User: The target is a WYL domain-containing protein: MNETEIRRAIQNKLIVEFTYSNHLRVVEPHVLGVCNGSKQILGYQVAGQSSSGGLPEWRRFDLARMSNFRVTTETFPGRRPFPSGQHSPWDQELEIVPA

The starting binder is a nanobody: EVQLVESGGGLVQPGGSLRLSCAASGFTFSSDYMYWVRQAPGKGLEWVSEINYNSGSTVYPQSVRGRFTISRDNAKNTLYLQMNSLRPEDTAVYYCAKVTWDDEPDGAQPLKLVRGQGTLVTVSS

Where do they meet?

Model: The nanobody's CDR3 lies along the target strand spanning E57 to F61 and reaches a polar patch around target S21, H23, R25, S51 and R65. Its CDR1, CDR2 and nearby framework cover the target loop from P81 to P89. Numbering is sequential along each chain, with no antibody scheme applied. All structures and outcomes here are computed, and only experiments could confirm them.

User: The first round is A108I in CDR3, where the binder's alanine rests against target Y20 and F61. What happens?

Model: It is predicted to bind far worse than the reference, meaning the best design so far, which remains the starting nanobody. No reliable bound arrangement emerges, so there are no new contacts to inspect. A plausible reading is that the space beside these aromatic rings fits a methyl group but not a branched side chain.

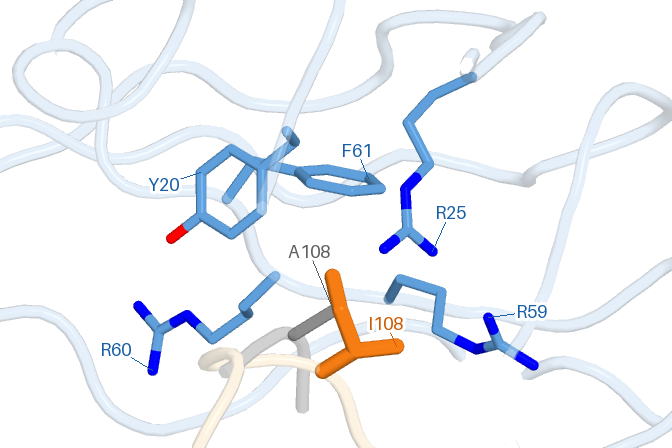
A108I near target Y20 and F61, with the old side chain gray, the new one orange and target residues blue. Each close-up shows one of several predicted models, with close polar atoms joined by dashes; the discussion ignores those that don't recur across predictions.

User: What about L111M? This CDR3 leucine touches target W58 and P83, and its backbone hydrogen-bonds to that of W58.

Model: Predicted binding is better, and L111M enters the reference. Methionine keeps those contacts and also reaches target E57, while binder Q109 settles against target R60. The longer, unbranched chain probably follows this surface more easily without disturbing the backbone pairing.

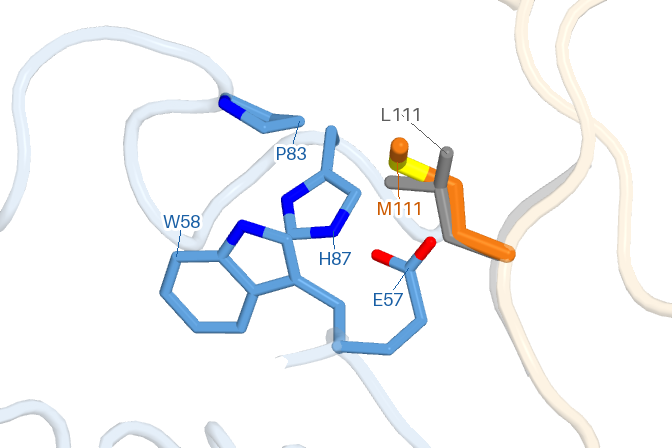
L111M beside target E57, W58 and P83.

User: Binder D106, in CDR3, forms a salt bridge with target R25, touches H23 and S51, and hydrogen-bonds to S21, S51 and R65. How does D106G fare?

Model: It is expected to bind worse, so aspartate stays. Glycine only grazes target S21, H23, R25 and S51, and although binder A108 gains contact with target R59, the contacts added in the previous round disappear. Losing the carboxylate likely leaves this polar, positively charged patch without its partner.

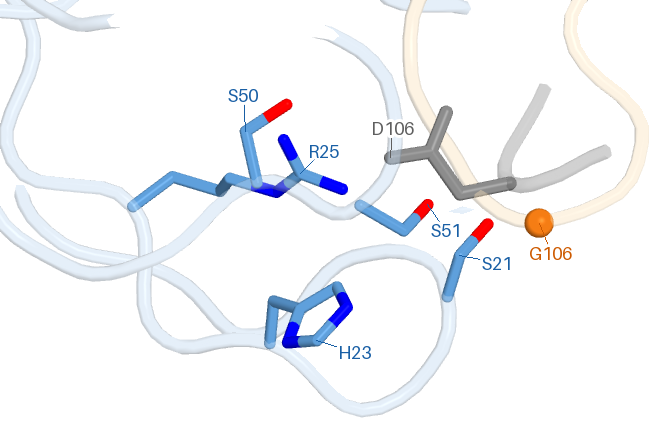
D106G among target S21, H23, R25 and S51.

User: In CDR2, E50 lies against target F82 and S84, hydrogen-bonding to the serine's side chain and backbone. What does E50Y do?

Model: The prediction is far worse binding, and the reference is unchanged. The nanobody cannot be placed on the target with confidence. Tyrosine presumably cannot reproduce the way a carboxylate holds S84, and its ring may also crowd the loop.

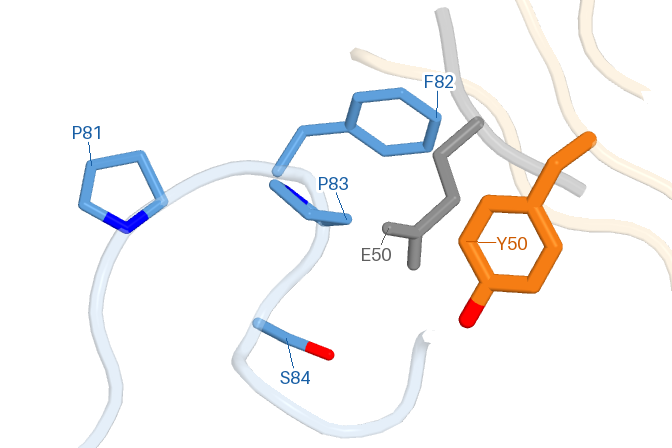
E50Y beside target F82, P83 and S84.

User: And V99I, at the CDR3 valine that touches target H87?

Model: This variant is predicted to bind better and becomes the reference, alongside L111M. Isoleucine keeps the H87 contact and extends to target P83. One extra carbon seems to fill a small gap against the loop while preserving valine's branched, nonpolar character.

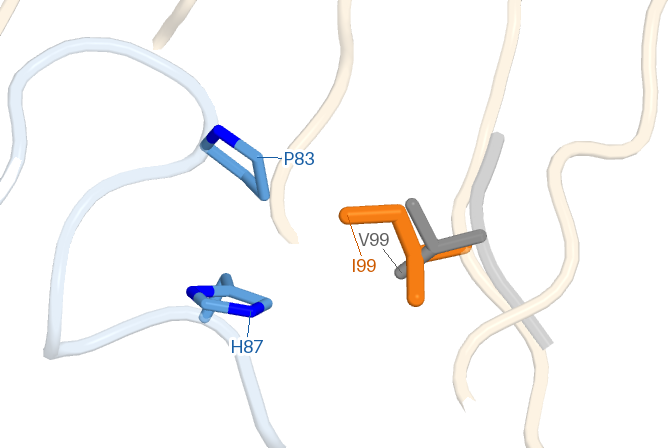
V99I with target P83 and H87.

User: P105 in CDR3 only brushes target S51. How does P105Y compare?

Model: Modelled binding is far worse, so proline is kept. Tyrosine lies against target S52, and the neighbouring binder residue E104 loses its salt bridge to target R59. Proline may matter mainly for shaping the turn that aims its neighbours, so a light contact need not mean a free position.

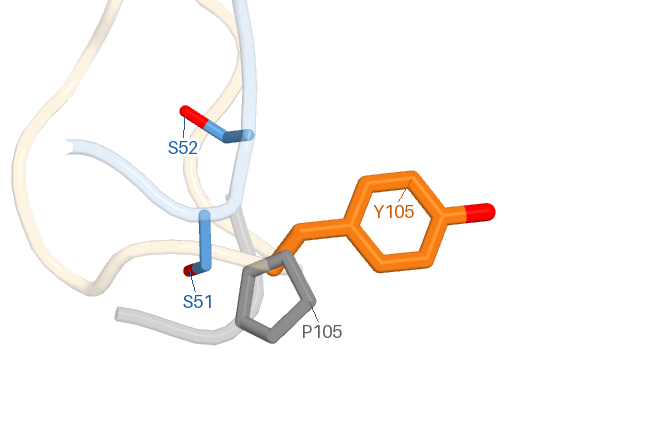
P105Y with target S51 and S52.

User: Another CDR3 proline, P110, sits against target R59. What comes of P110I?

Model: It is predicted to bind better, and the substitution joins L111M and V99I in the reference. Isoleucine touches both target R59 and E57. Although those residues have charged tips, their hydrocarbon stems offer a surface that a larger nonpolar side chain can probably cover.

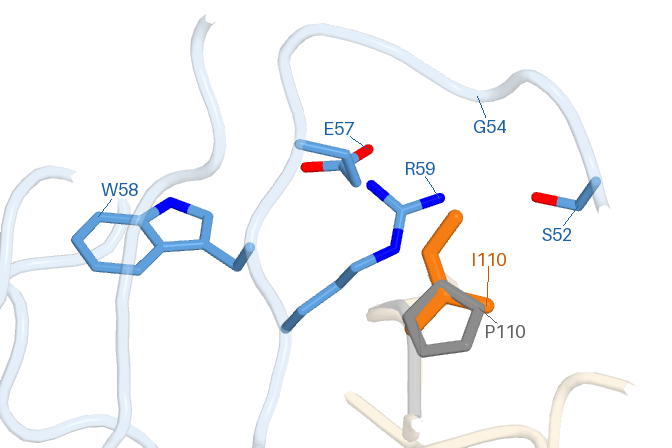
P110I near target E57, W58 and R59.

User: Binder W101, in CDR3, contacts target L42, W58, R59, R60, H87 and S88. What is the result of W101L?

Model: Computed binding is worse, and tryptophan remains. Leucine retains only the contact with target R60. It is hydrophobic, but apparently too small to bridge the target's strands and loop as the broad indole ring does.

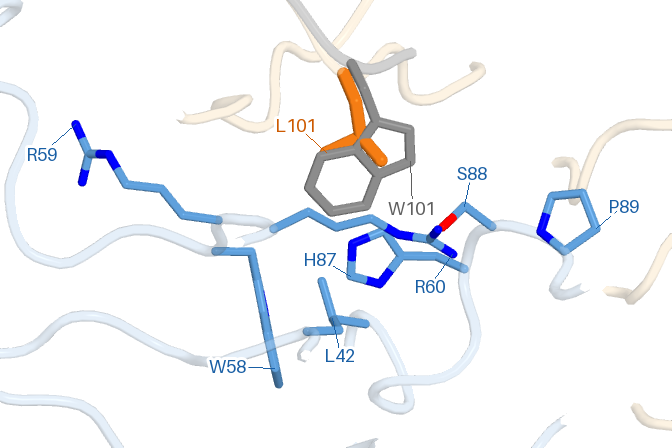
W101L amid target L42, W58, R60 and H87.

User: In CDR1, Y33 touches target Q86 and H87 and hydrogen-bonds to the Q86 backbone. What about Y33N?

Model: The variant is predicted to bind worse and is set aside. Asparagine still bonds to the Q86 backbone but loses the ring's packing. Binder Y35 also leaves target P83, and binder E50 loses its bond to the S84 backbone. The ring likely helps seat this whole loop, which a hydrogen bond alone does not achieve.

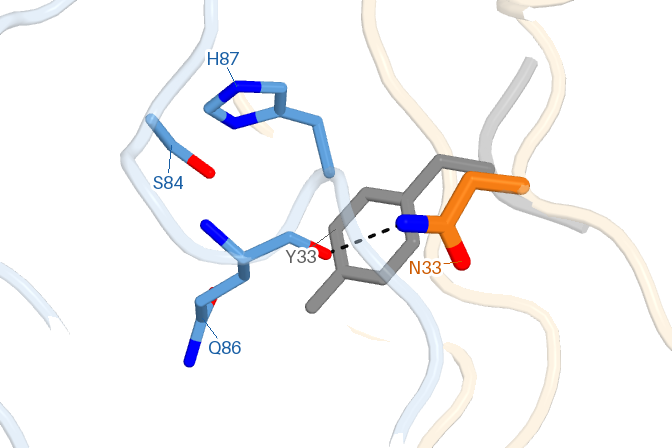
Y33N near target S84, Q86 and H87.

User: Nearby in CDR1, Y35 rests on target P83. How does Y35N turn out?

Model: Worse binding is predicted, so the reference keeps Y35. Asparagine touches target F82 instead. Binder W47 loses target P83, and binder E50 loses both its F82 contact and its bond to the S84 backbone. This suggests that tyrosine's bulk keeps its neighbours aligned with the loop.

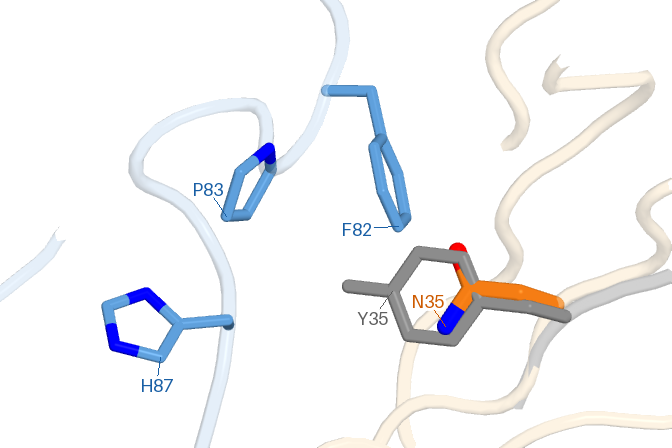
Y35N with target F82, P83 and H87.

User: What does W101Q do at the binder tryptophan spanning target L42, W58 to R60, H87 and S88?

Model: It is expected to bind far worse than the reference and is not carried forward. Glutamine makes no lasting target contact, and binder M111 loses target E57 and P83, though binder G107 gains a backbone hydrogen bond to target R65. Together with leucine's result, this points to a need for both size and a largely nonpolar face.

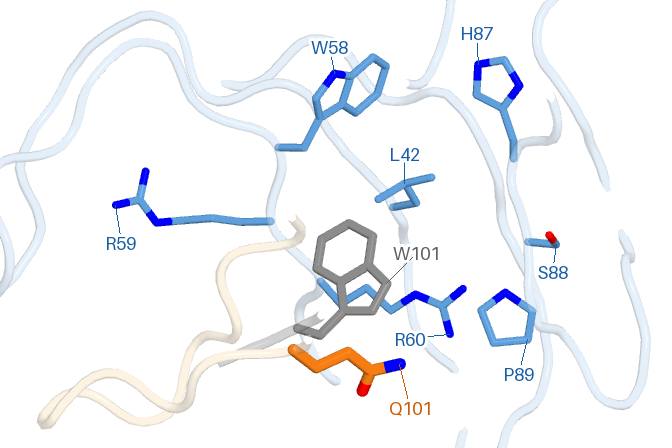
W101Q amid target L42, W58, R60 and H87.

User: And D106T, at the binder aspartate that pairs with target R25, touches H23 and bonds to S21, S51 and R65?

Model: Predicted binding is worse, leaving D106 in place. Threonine touches S21, keeps the backbone bonds to S21 and R65, and hydrogen-bonds to R25, while binder G107 gains a bond to R65. However, the salt bridge and the H23 and S51 contacts vanish, and binder P105 and Y35 lose target S51 and P83, respectively. As with glycine, the missing carboxylate is the likely cost, and a neutral hydroxyl does not seem to replace it.

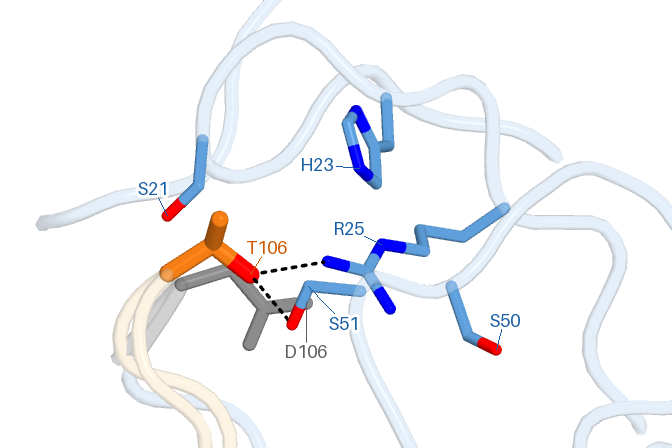
D106T among target S21, H23, R25 and S51.

User: Binder M111 touches target E57, W58 and P83 and pairs with the W58 backbone. What happens with M111W?

Model: It binds worse in the prediction, so methionine is retained. Tryptophan keeps the E57 and W58 interactions and adds a hydrogen bond to E57, while binder Y33 gains one to target Q86. Yet both this position and binder W47 lose target P83. A flexible chain may suit a spot between strand and loop better than a rigid ring, even one offering extra hydrogen bonding.

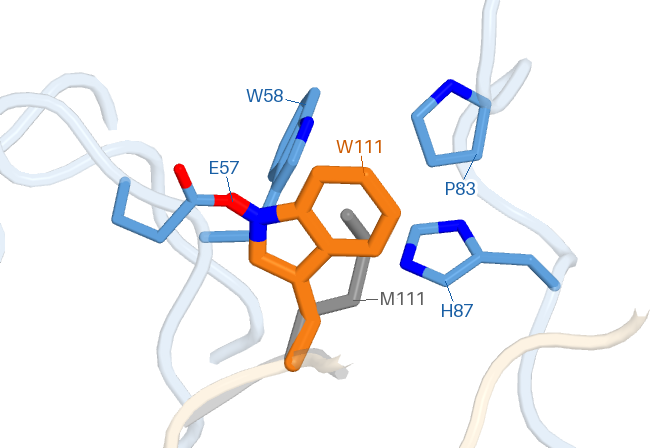
M111W beside target E57, W58 and P83.

User: How about E50L, replacing the binder glutamate that touches target F82 and bonds to S84?

Model: Far worse binding is predicted, and the reference stands. Leucine touches target Q86 instead, with no bonds to S84. Binder Y33 trades its H87 contact and Q86 backbone bond for contact with target P89, and binder Y35 leaves P83 to bond with the H87 backbone. Without a polar anchor at S84, the loop appears to slip across the nanobody.

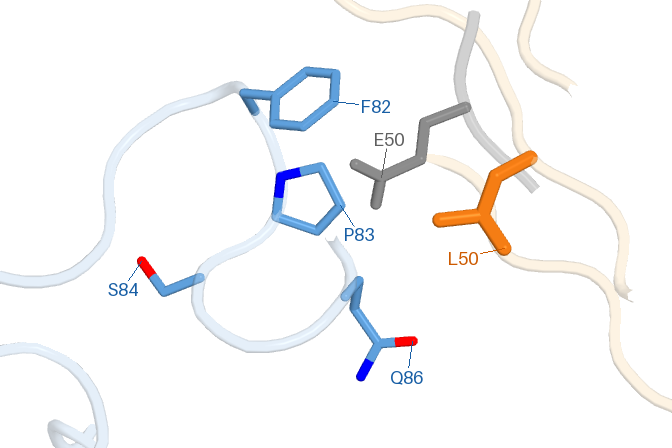
E50L near target F82, S84 and Q86.

User: At that same glutamate facing target F82 and S84, what does E50S give?

Model: This substitution is predicted to bind worse, so E50 stays. Serine has no stable contact with the target. Binder Y35 and W47 lose target P83 while gaining F82 and P81, respectively, and binder V59 loses F82. Serine is polar but probably too short. Taken with tyrosine and leucine, it suggests that the site needs both glutamate's reach and its hydrogen-bond acceptors.

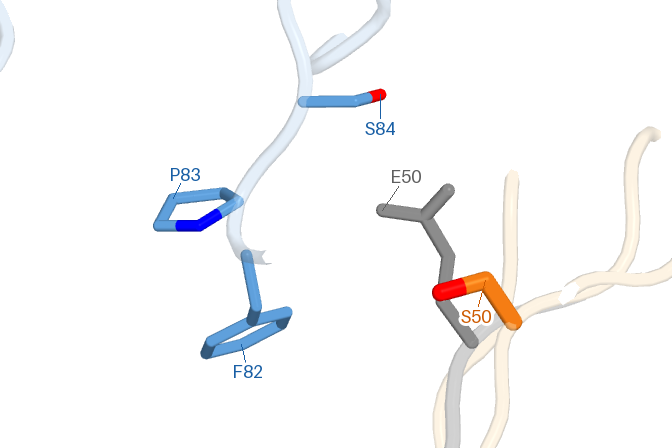
E50S beside target F82, P83 and S84.

User: G107 in CDR3 makes only glancing contact with target Y20 and R65. What is the effect of G107A?

Model: Modelled binding is far worse, and glycine is kept. Alanine merely skims target Y20, S21, S52 and R65. Binder D106 loses its backbone bonds to target S51 and R65, and binder M111 loses target E57. Glycine may allow a backbone shape or close approach that even a methyl group disrupts.

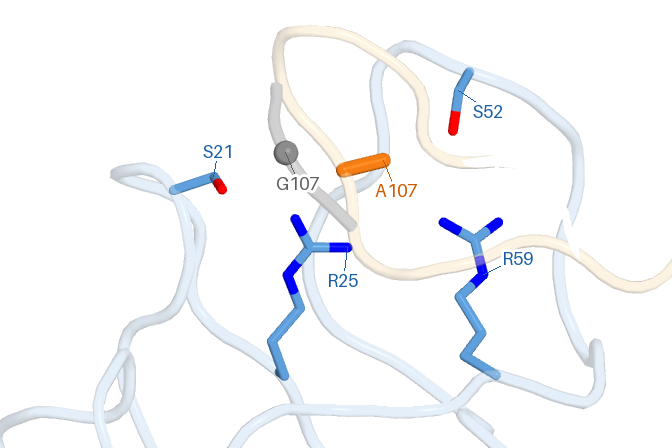
G107A near target S21, R25, S52 and R59, with the old binder overlaid on the new pose.

User: Which design comes out best overall?

Model: The nanobody carrying V99I, P110I and L111M is predicted to bind far better than the starting one, with moderate confidence in its modelled interface. Its sequence is: EVQLVESGGGLVQPGGSLRLSCAASGFTFSSDYMYWVRQAPGKGLEWVSEINYNSGSTVYPQSVRGRFTISRDNAKNTLYLQMNSLRPEDTAVYYCAKITWDDEPDGAQIMKLVRGQGTLVTVSS

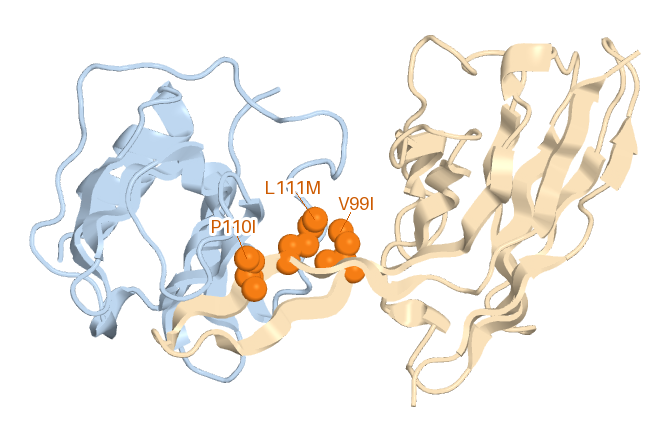
The whole final complex, with the target pale blue, the binder pale orange and side chains that differ from the start as orange spheres.

User: What does this target want from a binder?

Model: The predictions favor a broad aromatic residue, W101, bridging the target's strands and loop, along with two acidic anchors: E50 for target S84, and D106 for target R25 and S51. The binder's Y33 and Y35 rings appear to seat the target loop, while the backbones at binder positions 109 and 111 pair with target R60 and W58.

Around those anchors, they favor medium-sized nonpolar side chains that extend existing contacts: I99 toward target P83, I110 across target E57 and R59, and M111 between target E57 and P83. They also favor keeping P105, G107 and A108 in the CDR3 turn. The changes to avoid are adding bulk in that turn, putting a large ring at 111, shrinking the aromatic residues at 33, 35 or 101, and removing either anchoring carboxylate.